# Editing a minibinder against a Mycoplasma IscU-like domain protein

The target was an IscU-like domain protein from Mycoplasma.

Target sequence: MIYQDLIYKLAFLDKFSSLLEEKEDLNLVDFKSCQHYISFQCELNPLIEKIKLSCKGCILFRASSNAICLEIEGKSKEEALKITKKFLDMLDGKYERAEEISEKYLELFWKFQYSTTRKECLKSGAQEILNYLLSK

Starting binder sequence: LEELIRELEENGGSYTAQEIAQKFLEATGNPGFSVDFDFEDDEDKDAFLDFVFQILDAQSGVSQEEKYRLFMLIRRAFQ

This is the structural model for those sequences.
């Protein structure tokens, strides 16, 4: 129920935050609704730098999107694709043991592969980052 | 929200989850929000904490450190 403290720290992390997020009309949020928005941008020169993340959603959505950004910053495009896909594959149950995930910010979310409901929240940010990197 | 942080730091142990929820809702401009949560139910606790997070995320003029500190004070009461 209560997440590890590191997950909450990642949810509040503003290192990659874009200040371009100018007030979509944010009315009172229905606490049963999980609305997600993400925009991811970076520069490839040739390594990933200047990551800009604009991300709204629940704690897990925010935390996992930031976690992937921490792991891919400074990596080549090819390495970042592998890291991001590894996160998605982990949540799909394609690894047998948590020790196969060497990236600490990815392994942090290992247990959520068993949560049908929370798993999809975690995957949506990662999928957008993957799609962006593939388009470059 | 600084006033709420200070109050919870000083007196948080004397408030129920219900009381803290109401204080947060009043401090963030949501005083008409009726109590639809059963704070004996773990899923309602989680839903409320995600709600708190999203309200805090929408607050302008508040540092991320203050948001984190307030969130963790509220979370502690929900244990």
């Amino acid at each position: 129920m209560i997440y590890q403290d590191l997950i909450y720290k990642l949810a509040f992390l503003d290192k990659f935050s874009s200040l371009l997020e100018e007030k979509e009309d944010l009315n009172l949020v229905d606490f049963k609704s999980c609305q997600h928005y993400i925009s991811f941008q970076c520069e490839l020169n040739p390594l990933i730098e200047k990551i800009k993340l604009s991300c709204k959603g629940c704690i897990l959505f925010r935390a996992s999107s930031n976690a992937i950004c921490l792991e891919i910053e400074g990596k080549s495009k090819e390495e970042a694709l592998k890291i991001t896909k590894k996160f998605l594959d982990m949540l799909d149950g394609k690894y047998e043991r948590a020790e196969e995930i060497s990236e600490k910010y990815l392994e942090l979310f290992w247990k959520f592969q068993y949560s049908t409901t929370r798993k999809e929240c975690l995957k949506s940010g990662a999928q957008e980052i993957l799609n962006y990197l593939l388009s470059k | 929200l600084e006033e709420l942080i200070r109050e919870l730091e000083e007196n948080g142990g004397s408030y129920t989850a219900q009381e803290i929820a109401q204080k947060f809702l009043e401090a963030t401009g949501n005083p008409g929000f009726s109590v639809d949560f059963d704070f004996e139910d773990d899923e309602d606790k989680d839903a409320f904490l995600d709600f708190v997070f999203q309200i805090l995320d929408a607050q302008s003029g508040v540092s991320q450190e203050e948001k984190y500190r307030l969130f963790m004070l509220i979370r502690r009461a929900f244990q």

All structures and binding effects here were predicted by a model, and experiments might show otherwise.

## 1. Position 67

With the starting design as the baseline, the first edit was K to M at position 67, where the lysine in binder helix 4 lay against target F12. This was predicted to diminish binding, and the lysine stayed. Methionine still touched target F12, so the contacts did not explain the loss.

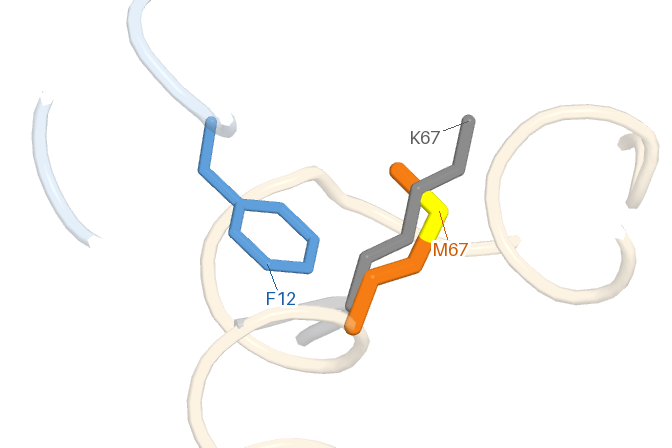
K to M at position 67 beside target F12, with the old side chain gray, the new one orange and the target blue. Throughout, dashed lines are the polar contacts of just the one model drawn; the text follows the consensus of the predictions, so the two can differ.

## 2. Position 46

The edit was D to E at position 46, in helix 3, where the aspartate touched target M1. Predicted binding was essentially unchanged, and the edit was not kept. Glutamate retained that contact, hydrogen-bonded to the M1 backbone and reached target Y3. A longer acid apparently reached further without a net benefit.

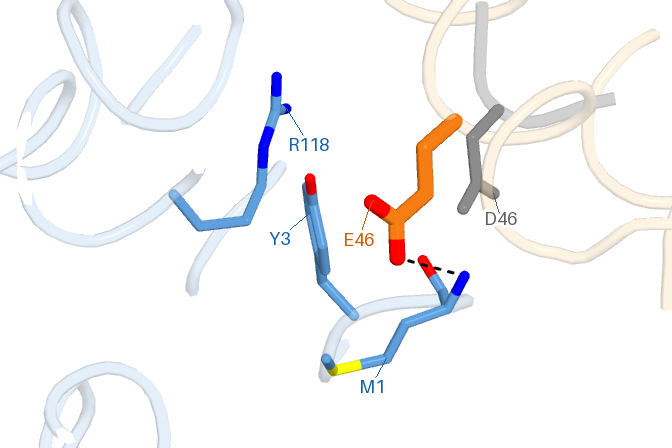
D to E at position 46, with target M1, Y3 and R118.

## 3. Position 64

This mutant carried Q to E at position 64, in helix 4. The glutamine had hydrogen-bonded to the backbone of target F12 and rested against target D14. The edit was predicted to diminish binding and was dropped. Glutamate stayed beside D14 without the hydrogen bond, while binder D36 gained a backbone hydrogen bond to target K32. Placing a negative charge next to the target's aspartate was the likely cost.

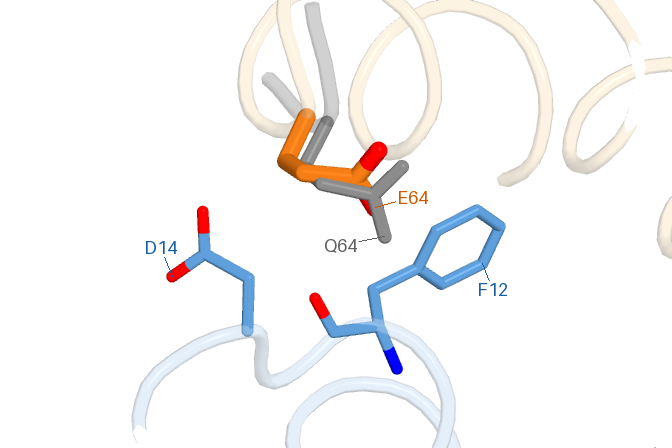
Q to E at position 64, with target F12 and D14.

## 4. Position 37

F to I at position 37 replaced a loop residue that leaned on target F31. The model predicted about the same binding, so the baseline stood. Isoleucine also met target F31, and binder F48 joined it there, suggesting that position 37 did not need an aromatic ring.

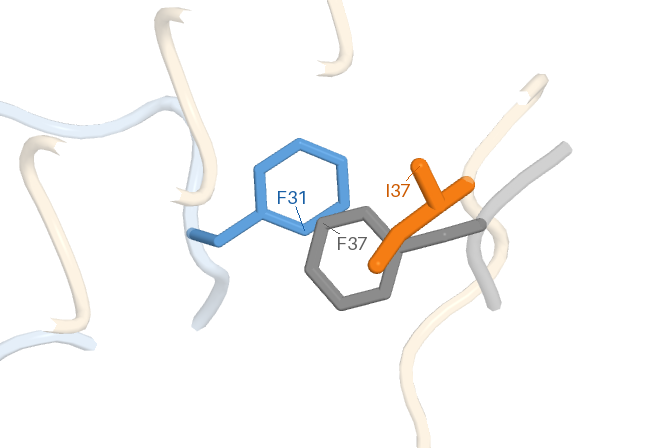
F to I at position 37, with target F31.

## 5. Position 64

Q to S at position 64 shortened the residue that touched target D14 and bonded to the backbone of target F12. Predicted binding held level, and glutamine was retained. Serine gave up the backbone bond and hydrogen-bonded to D14 instead. The backbone bond therefore seemed replaceable, which supported charge repulsion as the problem in mutant 3.

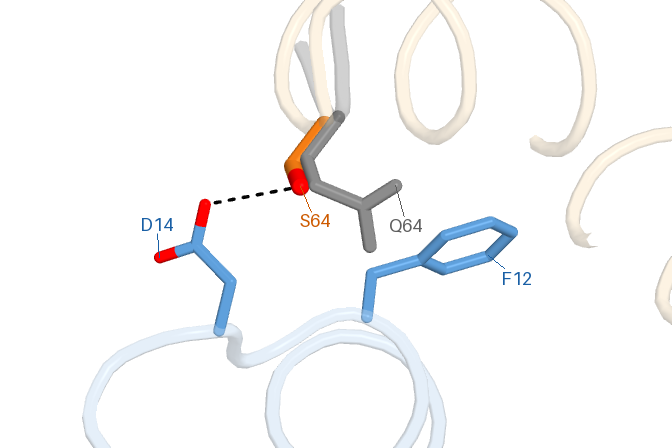
Q to S at position 64, with target F12 and D14.

## 6. Position 30

The edit was N to A at position 30, a loop site with no lasting target contact. It made no appreciable difference to predicted binding and was set aside. Alanine formed no lasting contact either, consistent with a site outside the interface.

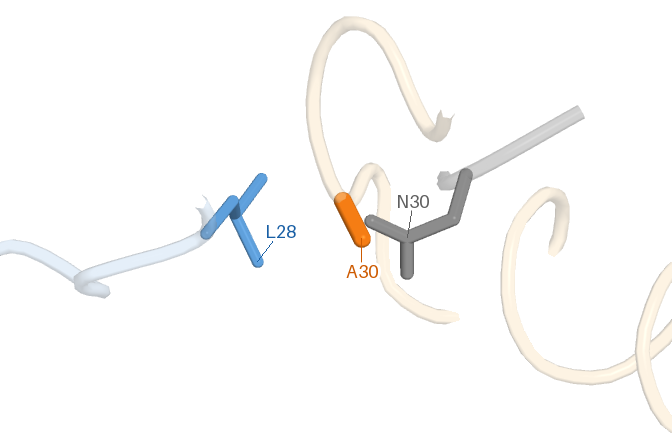
N to A at position 30, with target L28.

## 7. Positions 50 and 71

This mutant combined D to I at position 50 with F to L at position 71. In helix 3, binder D50 had touched target C58 and I59, hydrogen-bonded to the I59 backbone and formed a salt bridge with target R118. In helix 4, binder F71 had nestled against target Y8, F12 and I59.

The pair was predicted to diminish binding sharply and was discarded. The binder could not be placed reliably on the target, so no new contacts could be read. Losing the acid, the ring or both may have been responsible.

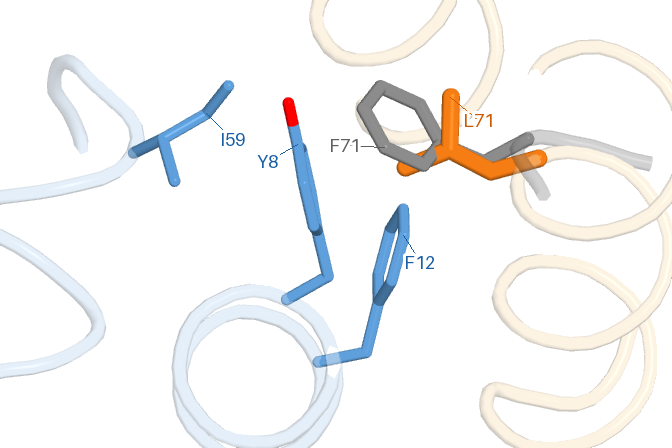
F to L at position 71, with target Y8, F12 and I59.

## 8. Positions 50 and 71

D to N at position 50 and F to W at position 71 replaced the same acid near target I59 and R118 and the same ring against target Y8, F12 and I59. These edits too were predicted to diminish binding greatly, and neither was kept. Again no trustworthy bound arrangement emerged. Asparagine preserves aspartate's shape without its charge, and tryptophan enlarges the ring, so lost charge and crowding were both plausible causes.

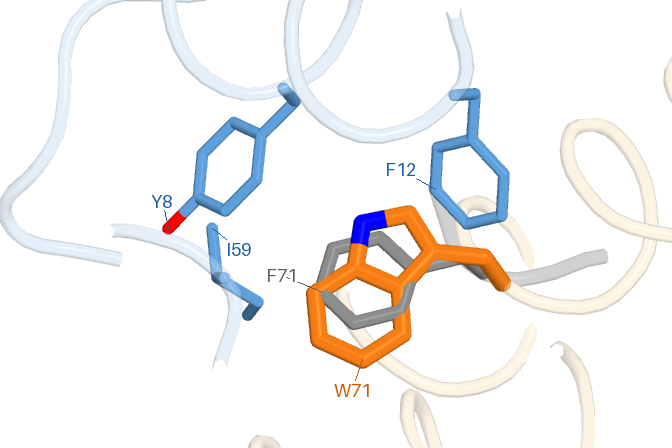
F to W at position 71, with target Y8, F12 and I59.

## 9. Position 46

The edit was D to V at position 46, where the aspartate touched target M1. It was predicted to boost binding, and this mutant became the baseline.

Valine settled against target I2 and Y3. The salt bridge to target R118 passed from binder D50 to binder E43, and binder M72 left target Y8. Since glutamate had made no difference here, the target's largely nonpolar N-terminus probably suited a hydrophobic neighbor better than an acid.

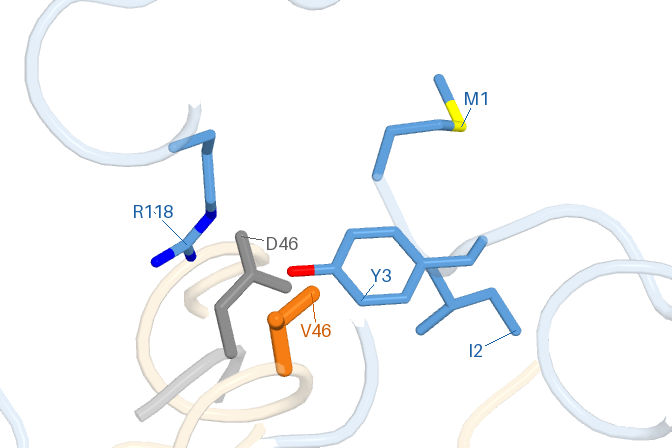
D to V at position 46, with target M1, I2, Y3 and R118.

## 10. Positions 42 and 50

Both edits lay in helix 3: D to E at position 42, which touched target M1, and D to E at position 50, which contacted target C58 and I59. Together they were predicted to boost binding, and both entered the baseline.

Binder E42 only grazed target M1 and I2, while E50 preserved the aspartate's contacts, including the backbone hydrogen bond. Elsewhere, binder Q54 bonded to the backbone of target G57, binder K45 reached target I2, and binder M72 met target D5. Binder F33 and F37 left target F31, and binder F51 left target L28. The helix may have settled into a better position, though neither edit could be credited alone.

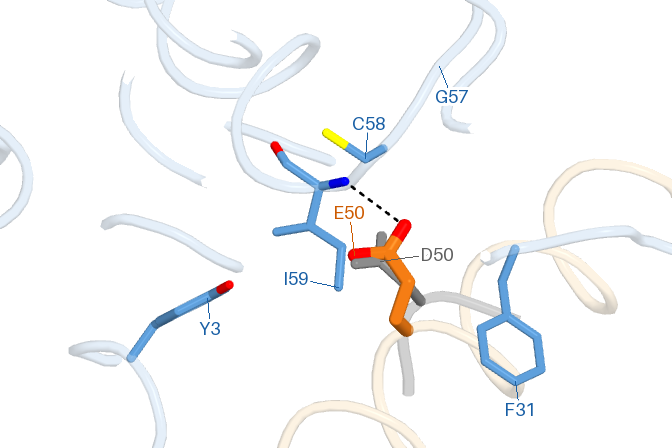
D to E at position 50, with target Y3, F31, G57, C58 and I59.

## 11. Positions 50 and 68

E to A at position 50 was paired with Y to L at position 68. The glutamate had engaged target C58 and I59, and the tyrosine, in helix 4, had covered target Y8, K9 and F12. The combination was predicted to diminish binding and was dropped.

Alanine merely brushed target I59, without the hydrogen bond, and leucine kept target K9 and F12 but missed Y8. Binder Q54 also lost its bond to target G57. Both smaller side chains probably left the interface less well filled.

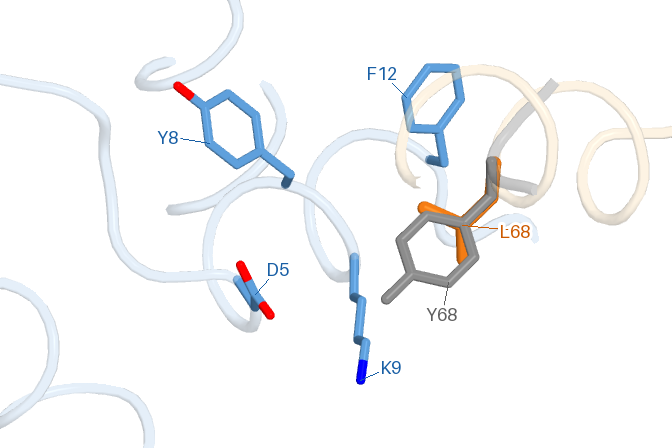
Y to L at position 68, with target D5, Y8, K9 and F12.

## 12. Positions 50 and 75

The edits were E to N at position 50, beside target C58 and I59, and R to K at position 75. The arginine, in helix 4, had touched target I2 and Y8 and formed a salt bridge with target D5. The model predicted diminished binding, leaving the baseline in place.

Both new residues reproduced the old contacts. However, binder K45 and L49 lost target I2, and binder V46 lost target Y3, while binder F37, I55 and M72 gained target F31, L26 and Y8, respectively. A looser hold on the target's N-terminus may have outweighed those gains.

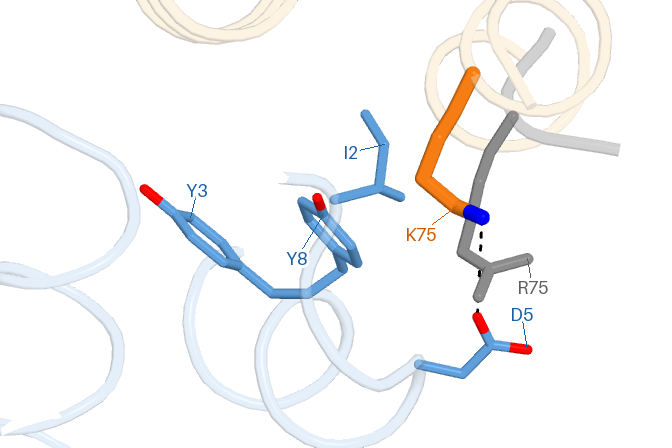
R to K at position 75, with target I2, Y3, D5 and Y8.

## 13. Positions 43 and 53

This mutant had E to D at position 43 and F to W at position 53, both in helix 3. The glutamate had paired with target R118, and the phenylalanine had sat among target A11, F12, I59 and R62. The edits were predicted to diminish binding severely and were not carried forward.

Aspartate made no lasting target contact. Tryptophan kept the ring's neighbors and added target G57, whose hydrogen bond with binder Q54 disappeared. The shorter acid probably fell short of its partner, and the larger ring may have displaced the glutamine.

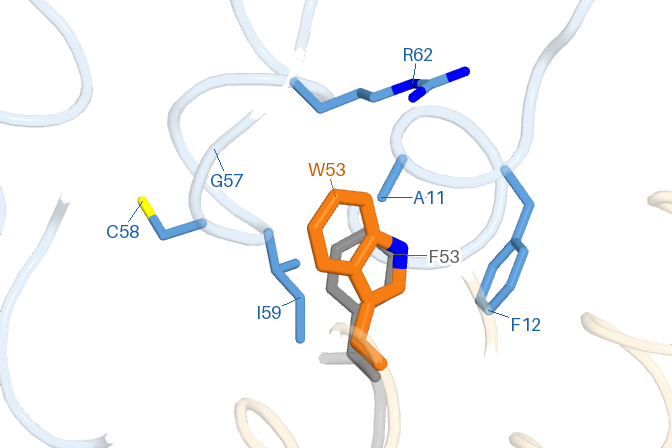
F to W at position 53, with target A11, F12, G57, C58, I59 and R62.

## 14. Positions 50 and 68

E to M at position 50 replaced the acid bonded to target I59, and Y to W at position 68 replaced the ring over target Y8, K9 and F12. Binding was predicted to diminish steeply, so the baseline remained. The model found no dependable placement for the binder. Methionine's poor hydrogen bonding or tryptophan's bulk might have contributed, but there were no contacts to check.

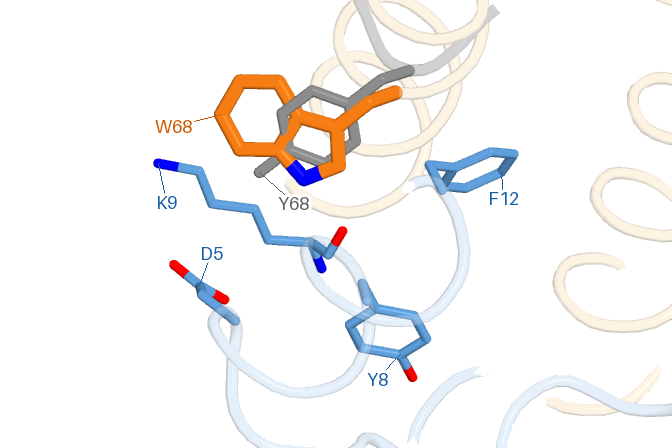
Y to W at position 68, with target D5, Y8, K9 and F12.

## 15. Positions 10, 53, 68 and 75

The edits were E to V at position 10, F to Y at position 53, Y to F at position 68 and R to K at position 75. Binder E10, in helix 1, had no lasting target contact. Binder F53 had touched target A11, F12, I59 and R62; binder Y68, target Y8, K9 and F12; and binder R75, target I2, D5 and Y8. The set was predicted to boost binding and became the baseline.

All those contacts survived, and valine stayed off the interface. Binder Y53 added hydrogen bonds to target R62 and the backbone of target A11, while binder F33 and I55 reached target L28. The new hydroxyl offered a plausible explanation, although this mutant did not isolate it.

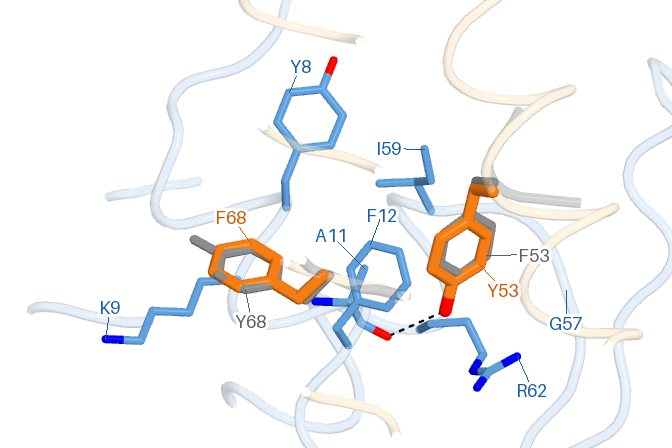
F to Y at position 53 and Y to F at position 68, with target Y8, K9, A11, F12, G57, I59 and R62.

## 16. Position 58

A to Q at position 58 lengthened a helix 3 residue that just skimmed target L26. Predicted binding stayed much the same, and alanine was retained. Glutamine reached target L28 as binder F33 lost it, so one contact may simply have replaced another.

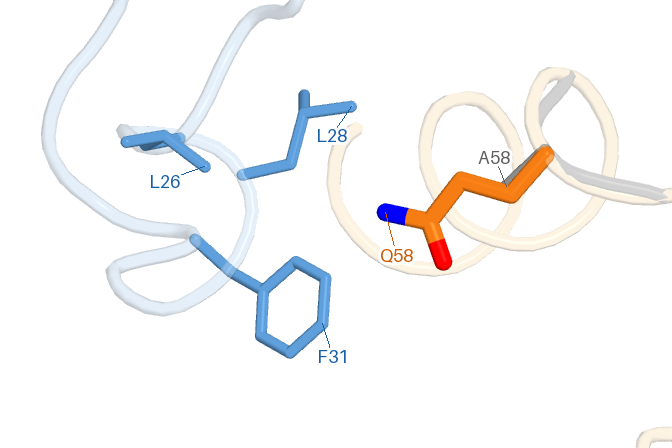
A to Q at position 58, with target L26, L28 and F31.

## 17. Positions 51, 68, 75 and 78

This mutant combined F to M at position 51, F to L at position 68, K to A at position 75 and F to E at position 78. Binder F51 had touched target F31, and binder F68 had covered target Y8, K9 and F12. Binder K75 had paired with target D5 while lying along target I2 and Y8, and binder F78 had grazed that same I2. The edits were predicted to diminish binding, and none was kept.

Methionine and leucine preserved their sites' contacts, but alanine only brushed target M1 and glutamate held no steady contact. Binder V46 lost target M1 and Y3, and binder I55 lost target L28. Binder M72 and R76 gained target M1, with M72 also reaching target Y8. Losing the lysine's salt bridge and packing was one likely contributor.

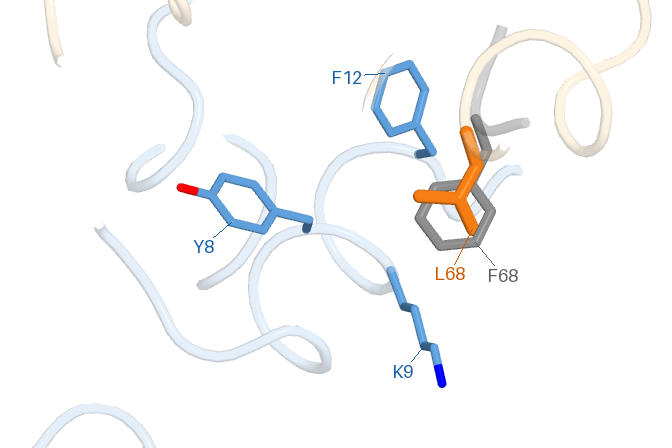
F to L at position 68, with target Y8, K9 and F12.

## 18. Positions 53 and 74

Y to F at position 53 came with I to A at position 74. The tyrosine had hydrogen-bonded to target A11 and R62, while the isoleucine, in helix 4, had no lasting target contact. This pair was predicted to diminish binding greatly and was discarded.

Phenylalanine kept the packing without the hydrogen bonds, and alanine stayed off the target. Binder V46 and K75 lost target I2, while binder F78 gained it and binder L49 met target Y8. The missing hydroxyl probably mattered, but shrinking position 74 might also have disturbed the binder's own packing.

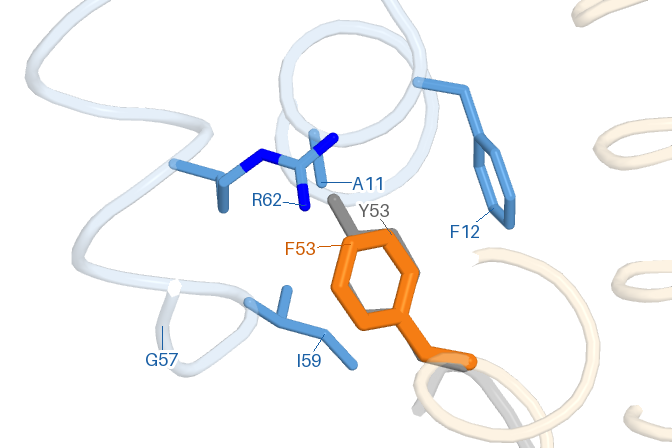
Y to F at position 53, with target A11, F12, G57, I59 and R62.

## 19. Position 31

The edit was P to G at position 31, a binder loop site without a lasting target contact. It left predicted binding about where it was and was not adopted. Glycine also stayed clear of the target, suggesting that added flexibility there mattered little.

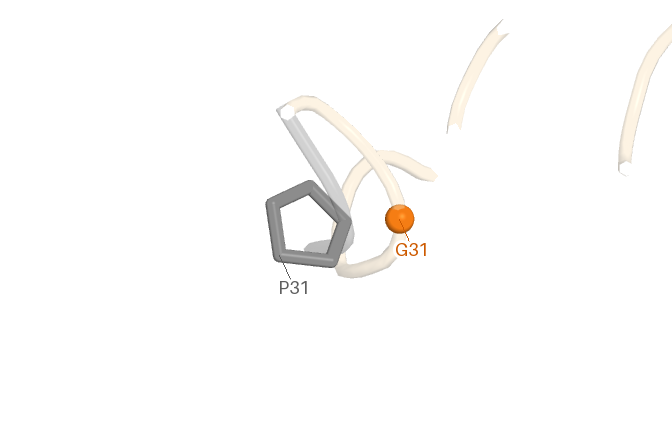
P to G at position 31, with no target residue near enough to draw.

## The resulting design

Mutant 15 was the best overall and was predicted to boost binding greatly over the start. It carried binder V10, E42, V46, E50, Y53, F68 and K75.

Final binder sequence: LEELIRELEVNGGSYTAQEIAQKFLEATGNPGFSVDFDFEDEEDKVAFLEFVYQILDAQSGVSQEEKFRLFMLIKRAFQ

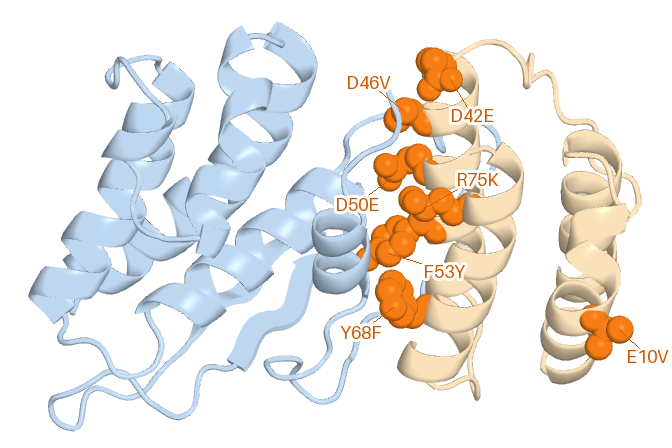
The final complex, with the target pale blue, the binder pale orange and side chains differing from the start as orange spheres.

## What this target wants from a binder

The predictions favored an interface carried by binder helices 3 and 4, with aromatic rings at positions 53, 68 and 71 covering target Y8, F12 and I59. Tyrosine appeared to suit position 53, where it could also hydrogen-bond to target A11 and R62. Phenylalanine or tyrosine served at 68, and phenylalanine at 71. Every mutant with tryptophan at these sites, or leucine at 68 or 71, fared worse, though each carried other edits.

Around those rings, the predictions favored a small hydrophobic residue at binder position 46 against the target's N-terminus, the only gain traced to a single edit. They also favored an acid at 50 by the backbone of target I59: all mutants lacking it lost ground, again alongside other edits. The best design paired glutamate at 43 with target R118, aspartate at 57 (never varied) with target R62, and a long positive side chain at 75 with target D5.

Single edits argued against an acid at binder position 64, beside target D14, and against methionine in place of lysine at 67. The edits tried at binder positions 30, 31, 37 and 58 offered no predicted advantage.